Substitutions in a minibinder against ribosomal protein uS15

The target is small ribosomal subunit protein uS15 from Gloeothece citriformis.

Target sequence: MALTQTRKQEIINQYQAHGTDTGSADLQVALLTERINQLTTHLQANPKDHASRRGLLQLIGRRRGLLSYIQKKDFQRYQDLIGRLGIRR

Starting minibinder sequence: DEELRRKALLMIKVDSAILRGLKKLEAKAKELKEEGEENEEIEEDIDEGWREAAKVLQYYNKNMLTISDEELKKMLDEFDKAVEKALSQ

The two are predicted to dock like this:
């Protein structure tokens, strides 16, 4: 499930304002989180969509990997990212 | 702060738990397909496992700063039970 260009730009604006060279990873986590939310909504209505099932596995795996990378490199930044993700609409 | 630190570590754990269960469901579905065995009951249990995963992911993403540890554990236990039900058939 792809993000609209408008939604993608909103997320880029929000997360790049807080970023440095590692802000790309934070941005990727935010974009993956939005894609996961959209895909899980789709799968609740269409549970037999096997392509979407595989897509969800890929997205979660990528998010977990990026979160682990960020956590290991800068735990304070990781905490800040989790806080921002939790208050996002 | 200590509470935010705990919650930051939970996202990696949530993603890991969901991945483990969904990979098991994917493997079970592939096994059934390769054996040529049609079993609507097992297929429905697999579908329910995917619905539970989607439910946990959406709720956690929306409520990650406010969800209690006990509430999250209950949701993940229900997902794990759904996975085990599909696998035990």
């Amino acid at each position: 499930m792809a993000l609209t260009q408008t939604r993608k730009q909103e997320i880029i604006n929000q997360y790049q304002a807080h970023g440095t060279d590692t802000g790309s990873a934070d941005l990727q986590v935010a974009l993956l989180t939005e894609r996961i939310n959209q895909l899980t909504t789709h799968l609740q209505a269409n549970p037999k969509d096997h392509a979407s099932r595989r897509g969800l596995l890929q997205l979660i795996g990528r998010r977990r990997g990026l979160l682990s990378y960020i956590q290991k490199k800068d735990f304070q930044r990781y905490q800040d990212l989790i806080g921002r993700l939790g208050i996002r609409r | 702060d200590e509470e935010l630190r705990r919650k930051a570590l939970l996202m990696i754990k949530v993603d890991s738990a969901i991945l483990r269960g969904l990979k098991k469901l994917e493997a079970k579905a592939k096994e059934l397909k390769e054996e040529g065995e049609e079993n609507e009951e097992i297929e429905e249990d697999i579908d329910e496992g995917w619905r539970e995963a989607a439910k946990v992911l959406q709720y956690y993403n929306k409520n990650m700063l406010t969800i209690s540890d006990e509430e999250l554990k209950k949701m993940l236990d229900e997902f794990d039970k759904a996975v085990e039900k599909a696998l035990s058939q």

All structures and outcomes here are predictions from a structural model, plausible but untested by experiment.

The first mutant of the binder, L65N, is predicted to be neutral against the starting design, which remains the baseline. Leu65 sits in a binder loop and rests on target Gly86. The polar asparagine only grazes that glycine and its neighbors, and binder Ala8 and Met11 lose some of their packing too. The leucine contact therefore seems to contribute little.

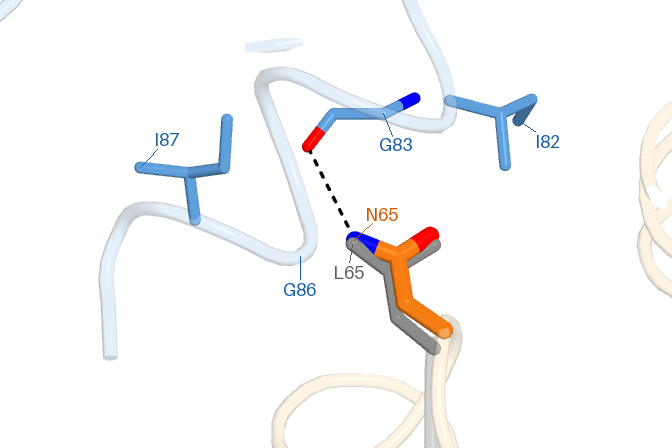
L65N beside target Ile82, Gly83, Gly86 and Ile87, with the old side chain in gray, the new one in orange and target residues in blue. These views use one predicted model apiece and draw its polar contacts as dashes; the description keeps to bonds found in a majority of the models.

I12T+N61Q+K62T is about level with the baseline by the score. In binder helix 1, Ile12 packs against target Leu67, Gln71 and Tyr78, and threonine exchanges that packing for a hydrogen bond to Gln71. In helix 2, the longer Gln61 keeps the hydrogen bond to target Arg63 but leaves Asn37 for Thr33, while binder Thr62 just reaches target Arg89. Gains and losses may offset each other, and none of the substitutions is kept.

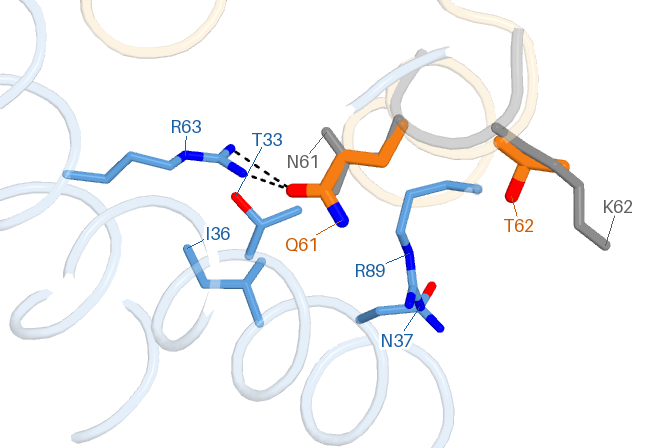
N61Q and K62T, with target Thr33, Ile36, Asn37, Arg63 and Arg89.

With L4I+D15E+D47A, predicted binding is essentially unchanged. Binder Ile4 meets target Gln79 as the leucine does, and Glu15 preserves the salt bridge to target Arg63, though not the aspartate's packing on Ile60 and Arg64. In helix 2, removing Asp47 breaks salt bridges to target Lys48 and Arg53. The alanine lies against target Pro47 and Lys48, and binder Glu44 takes over the pairing with that lysine, which may cushion the loss.

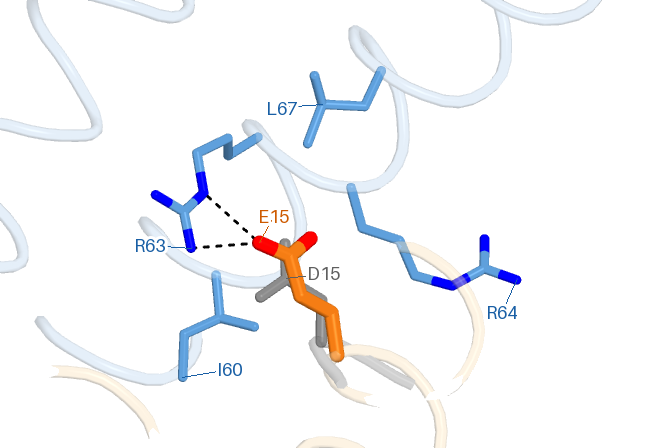
D15E, with target Ile60, Arg63, Arg64 and Leu67.

Q58V is computed to be neither favorable nor unfavorable. Gln58, in binder helix 2, hydrogen bonds to the backbone of target Asn37 and to Thr40, Thr41 and Gln44. Valine can make none of these side-chain bonds and simply packs on Thr40 and Gln44. The network looks important but appears replaceable, perhaps because polar groups must give up bonds to water in order to form it.

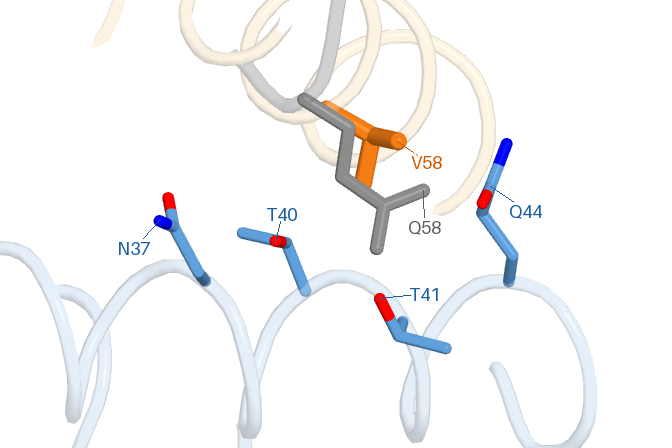
Q58V facing target Asn37, Thr40, Thr41 and Gln44.

The mutant L9M+L22A+D47E is a comparable predicted binder to the baseline. Along binder helix 1, Met9 keeps the leucine's contact with target Phe75 and adds Gln71, whereas Ala22 is too short to do more than brush target Leu57. Glu47 retains the aspartate's charge but loses its salt bridges, lying against target Pro47 and Lys48 instead. Conserving a charge does not guarantee conserving an ion pair.

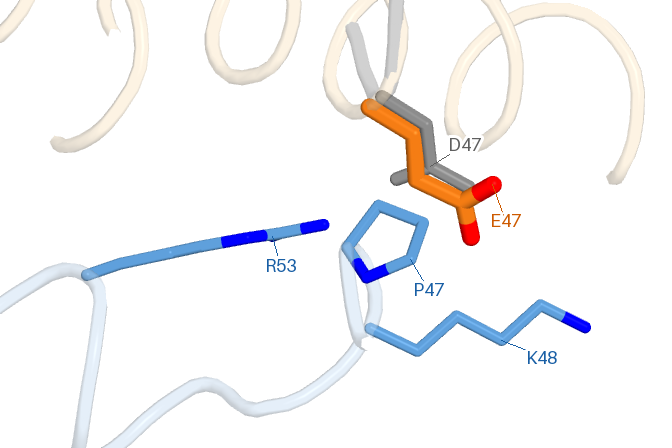
D47E near target Pro47, Lys48 and Arg53.

L4N makes no appreciable difference by the score. Leu4, near the start of binder helix 1, leans on target Gln79, and asparagine hardly reaches it. Elsewhere binder Leu9 gains contact with target Gln71, and binder Asn61 loses its hydrogen bond to target Arg63. A hydrophobic side chain seems optional at position 4.

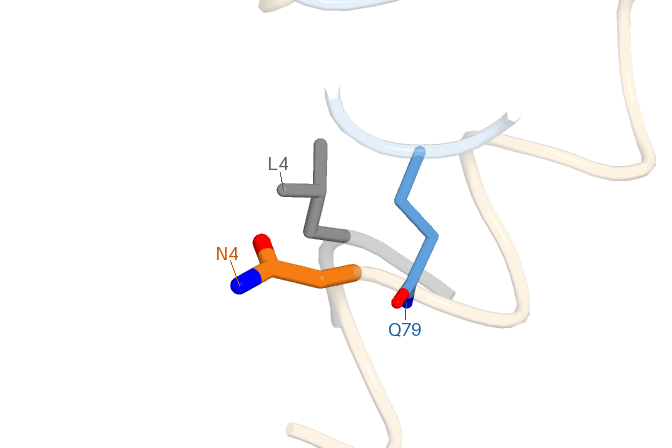
L4N next to target Gln79.

L19F is predicted to bind about as tightly as the baseline. Leu19 in binder helix 1 covers target Ile60 and Gly61, where the glycine's lack of a side chain presumably leaves room. Phenylalanine keeps both contacts and extends to target Leu57, but binder Trp50 loses its hold on that same leucine. The ring may thus redistribute the hydrophobic packing without adding much.

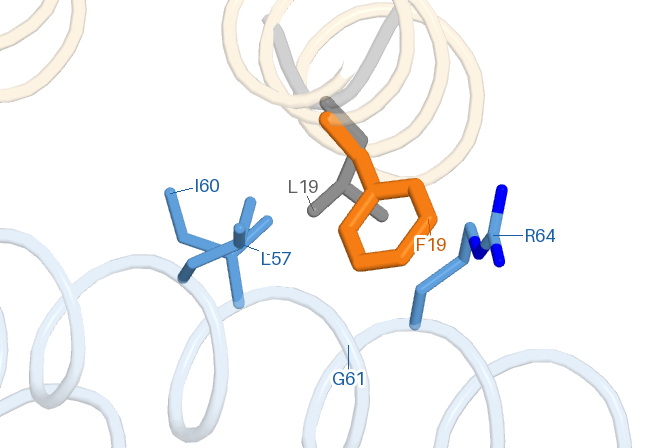
L19F against target Leu57, Ile60, Gly61 and Arg64.

D15W+W50V+N61D is predicted to be neutral, so the starting design is still the baseline. Binder Trp15 gives up the salt bridge to target Arg63 and lies along Arg63, Arg64 and Leu67, while the new Asp61 supplies a salt bridge to Arg63 from helix 2. Shrinking binder Trp50 to valine loses target Leu56 and Leu57, keeps Arg53 and adds Pro47. Moving the acid from one helix to the other may help explain why such large changes in side-chain size are tolerated.

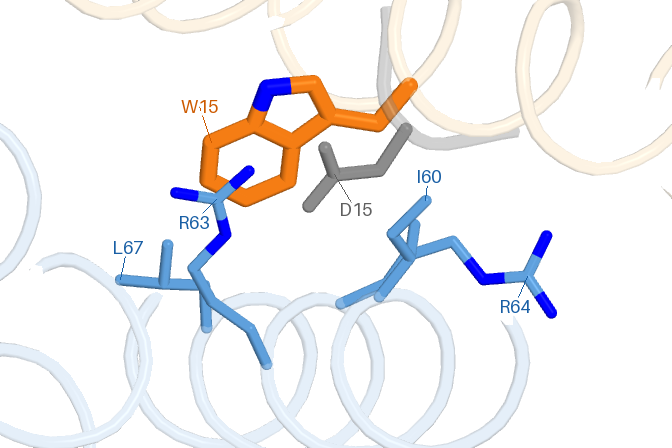
D15W, with target Ile60, Arg63, Arg64 and Leu67.

Q58F is predicted to bind more tightly and becomes the new baseline. The glutamine's hydrogen bonds to the target helix all disappear, and the phenyl ring packs on target Asn37. Nearby contacts shift as well: binder Ala54 trades target Gln44 for Leu43, and binder Arg51 picks up Gln44. Since valine also removes the hydrogen bonds and gains nothing, their removal alone is unlikely to be the cause. The broad ring or the altered seating of helix 2 may contribute, but the contacts do not settle the reason.

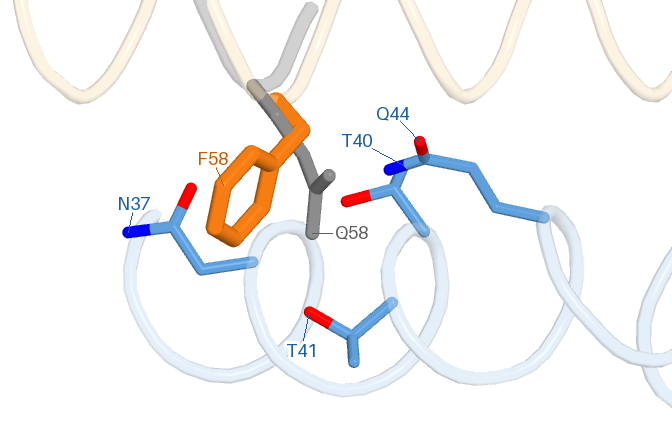
Q58F facing target Asn37, Thr40, Thr41 and Gln44.

On this background, L22I+E26Q+F58Y is neither superior nor inferior by the score. In binder helix 1, Ile22 maintains the packing on target Leu57, and residue 26 only skims that leucine as either glutamate or glutamine. Binder Tyr58 rests on target Asn37 just as phenylalanine does. These conservative substitutions largely reproduce the old contacts and are not carried forward.

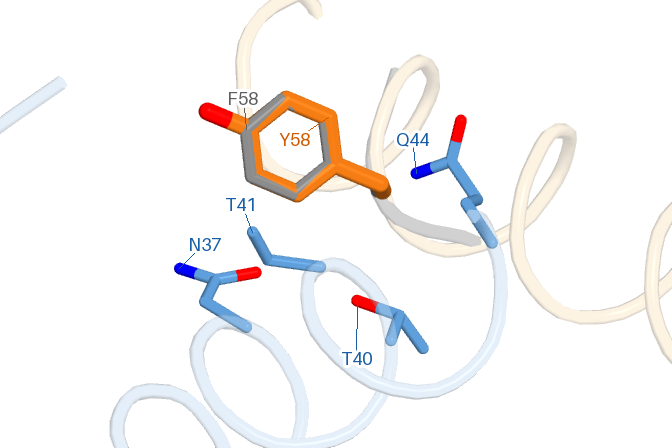
F58Y, with target Asn37, Thr40, Thr41 and Gln44.

R5A+K55R+N61D is a better predicted binder, and all three substitutions join Q58F in the baseline. In binder helix 1, Ala5 still contacts target Phe75 and Gln79 without the arginine's length or charge. In helix 2, Arg55 packs on target Gln44, which the lysine scarcely reaches. Asp61 keeps a hydrogen bond to target Asn37 but loses the asparagine's contact with Thr33 and its bond to Arg63, and here it forms no steady salt bridge with that arginine.

The contacts alone do not account for the gain. One possibility is electrostatic, since the binder becomes more negative opposite a target face rich in arginine. No substitution can be credited individually, and N61D has already appeared in a neutral combination.

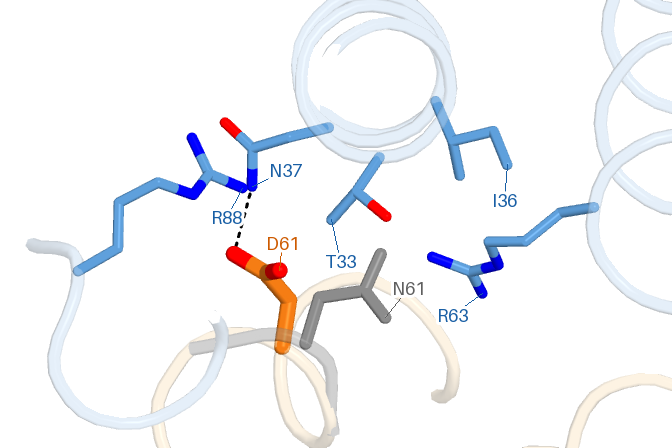
N61D among target Thr33, Ile36, Asn37, Arg63 and Arg88.

L9P is computed to have little effect relative to the new baseline. Binder Leu9 packs on target Phe75, whereas proline makes only glancing contact with Gln71 and Tyr78, and binder Ala5 also comes away from the phenylalanine. This suggests that target Phe75 is not an essential anchor. Proline lacks the backbone amide hydrogen that a helix uses, so its apparent tolerance within helix 1 deserves caution.

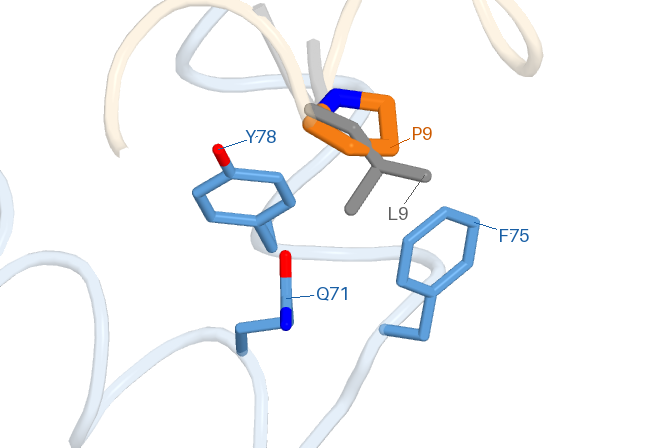
L9P near target Gln71, Phe75 and Tyr78.

E84D leaves predicted binding much as it is. The position lies in binder helix 3, and neither acid makes a persistent contact with the target. Shortening a side chain away from the interface while keeping its charge would be expected to do little.

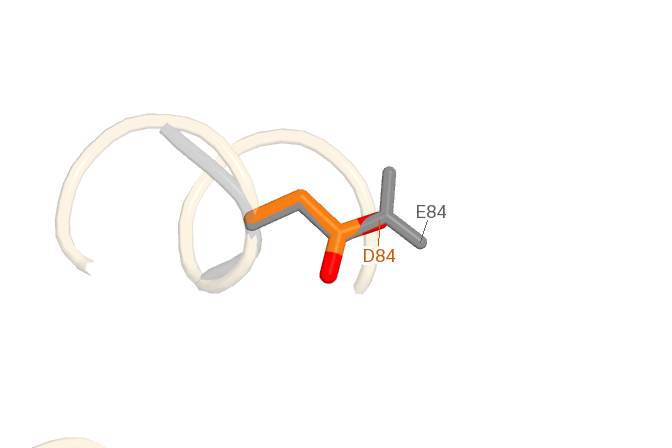
E84D, with no target residue close enough to be drawn.

For A8S+W50Y+F58Y, the prediction is neutral. Binder Ala8 in helix 1 nestles among target Tyr78, Gln79 and Ile82, with a backbone hydrogen bond to Tyr78, and serine is evidently small enough to preserve all of this. Binder Tyr50 stays on target Arg53 but loses the tryptophan's contact with Leu57, which binder Leu19 and Glu26 now reach, possibly in compensation. Tyr58 keeps the ring contact with target Asn37.

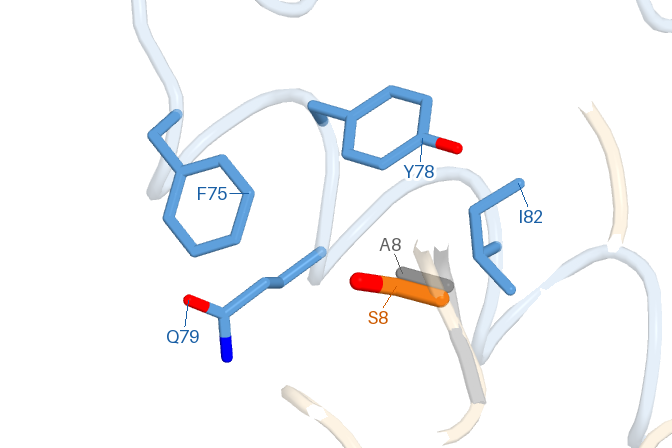
A8S among target Phe75, Tyr78, Gln79 and Ile82.

E52I is on a par with the baseline by the score. Although residue 52 belongs to binder helix 2, it has no lasting contact with the target as either glutamate or isoleucine. Losing this acid at no evident cost suggests that any electrostatic benefit depends on where a charge sits more than on net charge.

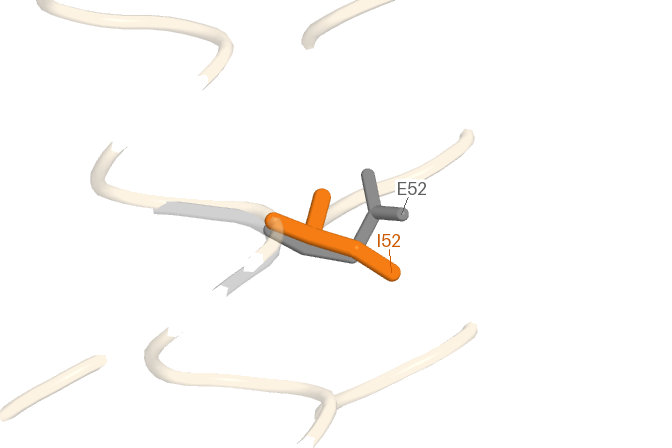
E52I, with no target residue near enough to show.

S16T is computed to be neutral. Ser16 in binder helix 1 lies at the limit of contact with target Arg64, and so does the threonine. The added methyl group apparently finds nothing useful to pack against.

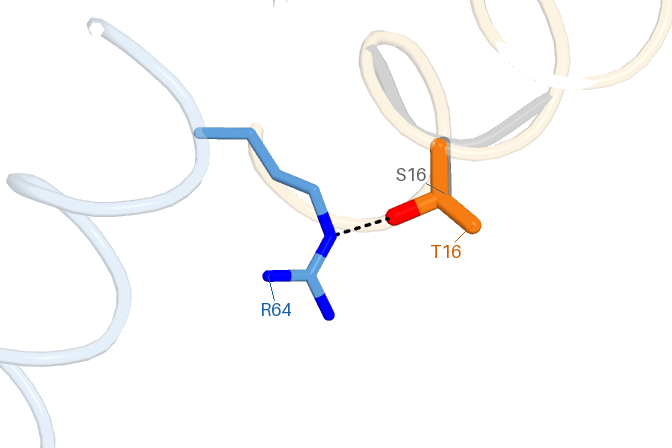
S16T beside target Arg64.

F58Y on its own gives a roughly equivalent predicted binder. Where binder Phe58 packs on target Asn37, the tyrosine touches Asn37, Thr40, Thr41 and Gln44 only lightly, and its hydroxyl gains no steady hydrogen bond. Together with the earlier mutants containing Tyr58, this suggests that either ring serves. The baseline keeps phenylalanine.

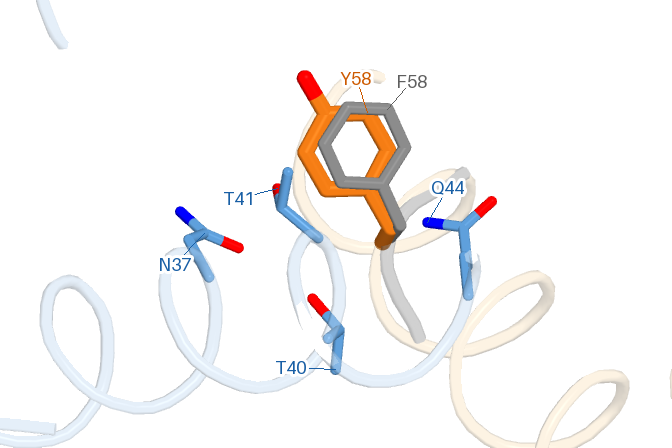
F58Y facing target Asn37, Thr40, Thr41 and Gln44.

D47A, now as a single substitution, is predicted to be neutral. Binder Asp47 packs on target Lys48 and forms a salt bridge with Arg53. Alanine loses the bridge and settles against the target loop at Pro47 and Lys48. As in the earlier mutant with Ala47, binder Glu44 pairs with target Lys48, so a neighboring acid may be making up the difference.

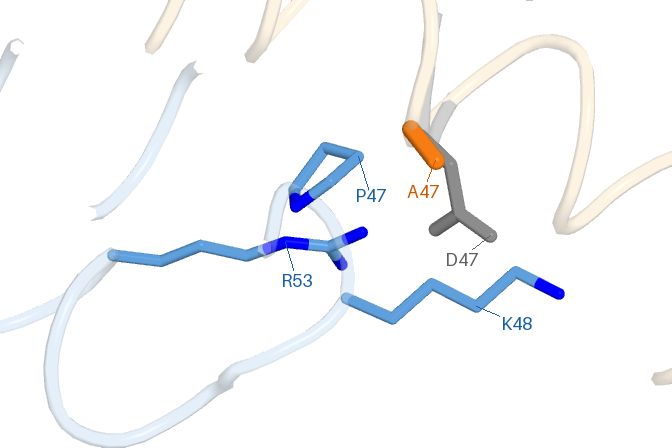
D47A near target Pro47, Lys48 and Arg53.

M11F+R55K+F58N comes out about even with the baseline by the score and is not adopted. In binder helix 1, Phe11 keeps the methionine's contacts with target Arg63, Leu67 and Ile82 but not Leu85, and binder Met64 loses target Leu85 and Gly86. Lys55 still packs on target Gln44. Asn58 hydrogen bonds to the backbone of target Asn37 and to Thr40 and Thr41, much like the original glutamine. A ring at 58 is therefore not required in every context, although the separate effects of these substitutions cannot be resolved.

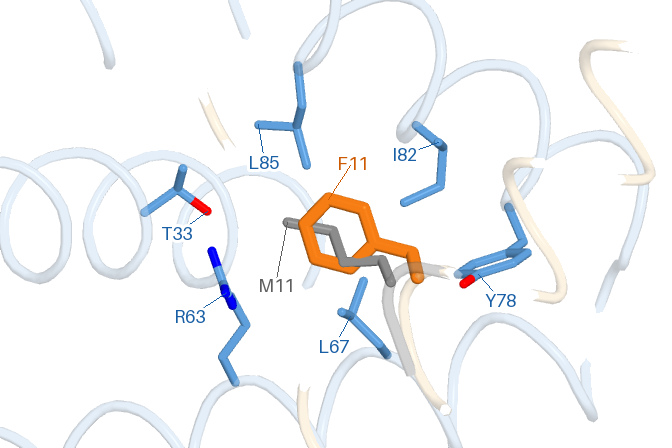
M11F among target Thr33, Arg63, Leu67, Tyr78, Ile82 and Leu85.

The best design overall is R5A+K55R+Q58F+N61D. It is predicted to bind more tightly than the starting design, and its interface is modelled with confidence.

Final sequence: DEELARKALLMIKVDSAILRGLKKLEAKAKELKEEGEENEEIEEDIDEGWREAARVLFYYDKNMLTISDEELKKMLDEFDKAVEKALSQ

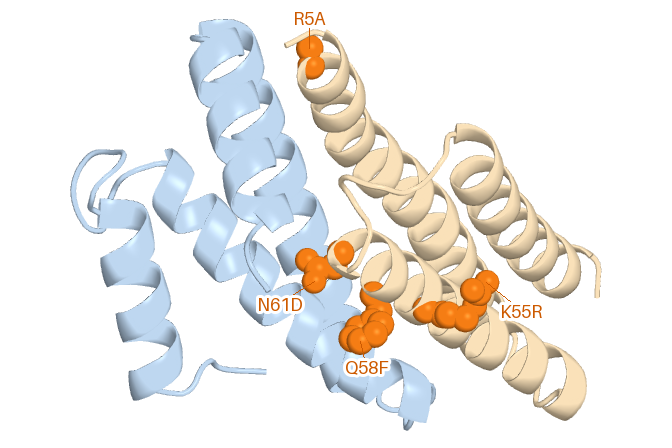
The whole final complex, with the target in pale blue, the binder in pale orange and the side chains that differ from the start as orange spheres.

The predictions favor a binder that lays two helices across the target's hydrophobic patches and the arginines around them. On binder helix 1, a small residue at 8 fits against target Tyr78, Gln79 and Ile82. Binder Met11 and Ile12 cover the region around target Leu67, and binder Leu19 and Leu22 cover target Ile60, Gly61 and Leu57. Between them, an acid at 15 pairs with target Arg63. On helix 2, Trp50 lies on target Arg53 and Leu57, the small Ala54 meets target Thr40 and Leu43, and the binder's own Leu57 packs on target Thr40, Leu56 and Ile60. Most of these positions accept alternatives, while binder positions 54 and 57 are never varied, so their preferences are inferred from contacts alone.

The clearest preference is at binder position 58, where phenylalanine against target Asn37 is the only substitution predicted to be beneficial by itself. Tyrosine does about as well, valine offers no gain over glutamine, and asparagine holds level in one combination. The predictions also favor Ala5, Arg55 and Asp61 as a set, facing target Phe75 and Gln79, Gln44, and Asn37 respectively.

No mutant is computed to be clearly unfavorable, so what to avoid is mostly unproductive change. The predictions give no reward for the substitutions at binder positions 52 and 84, off the interface, or at the lightly engaged positions 4, 16 and 65. Nor do they favor preserving every polar contact for its own sake: the salt bridge at binder position 47 can go at little predicted cost, and the hydrogen bonds of Gln58 are better exchanged for an aromatic ring.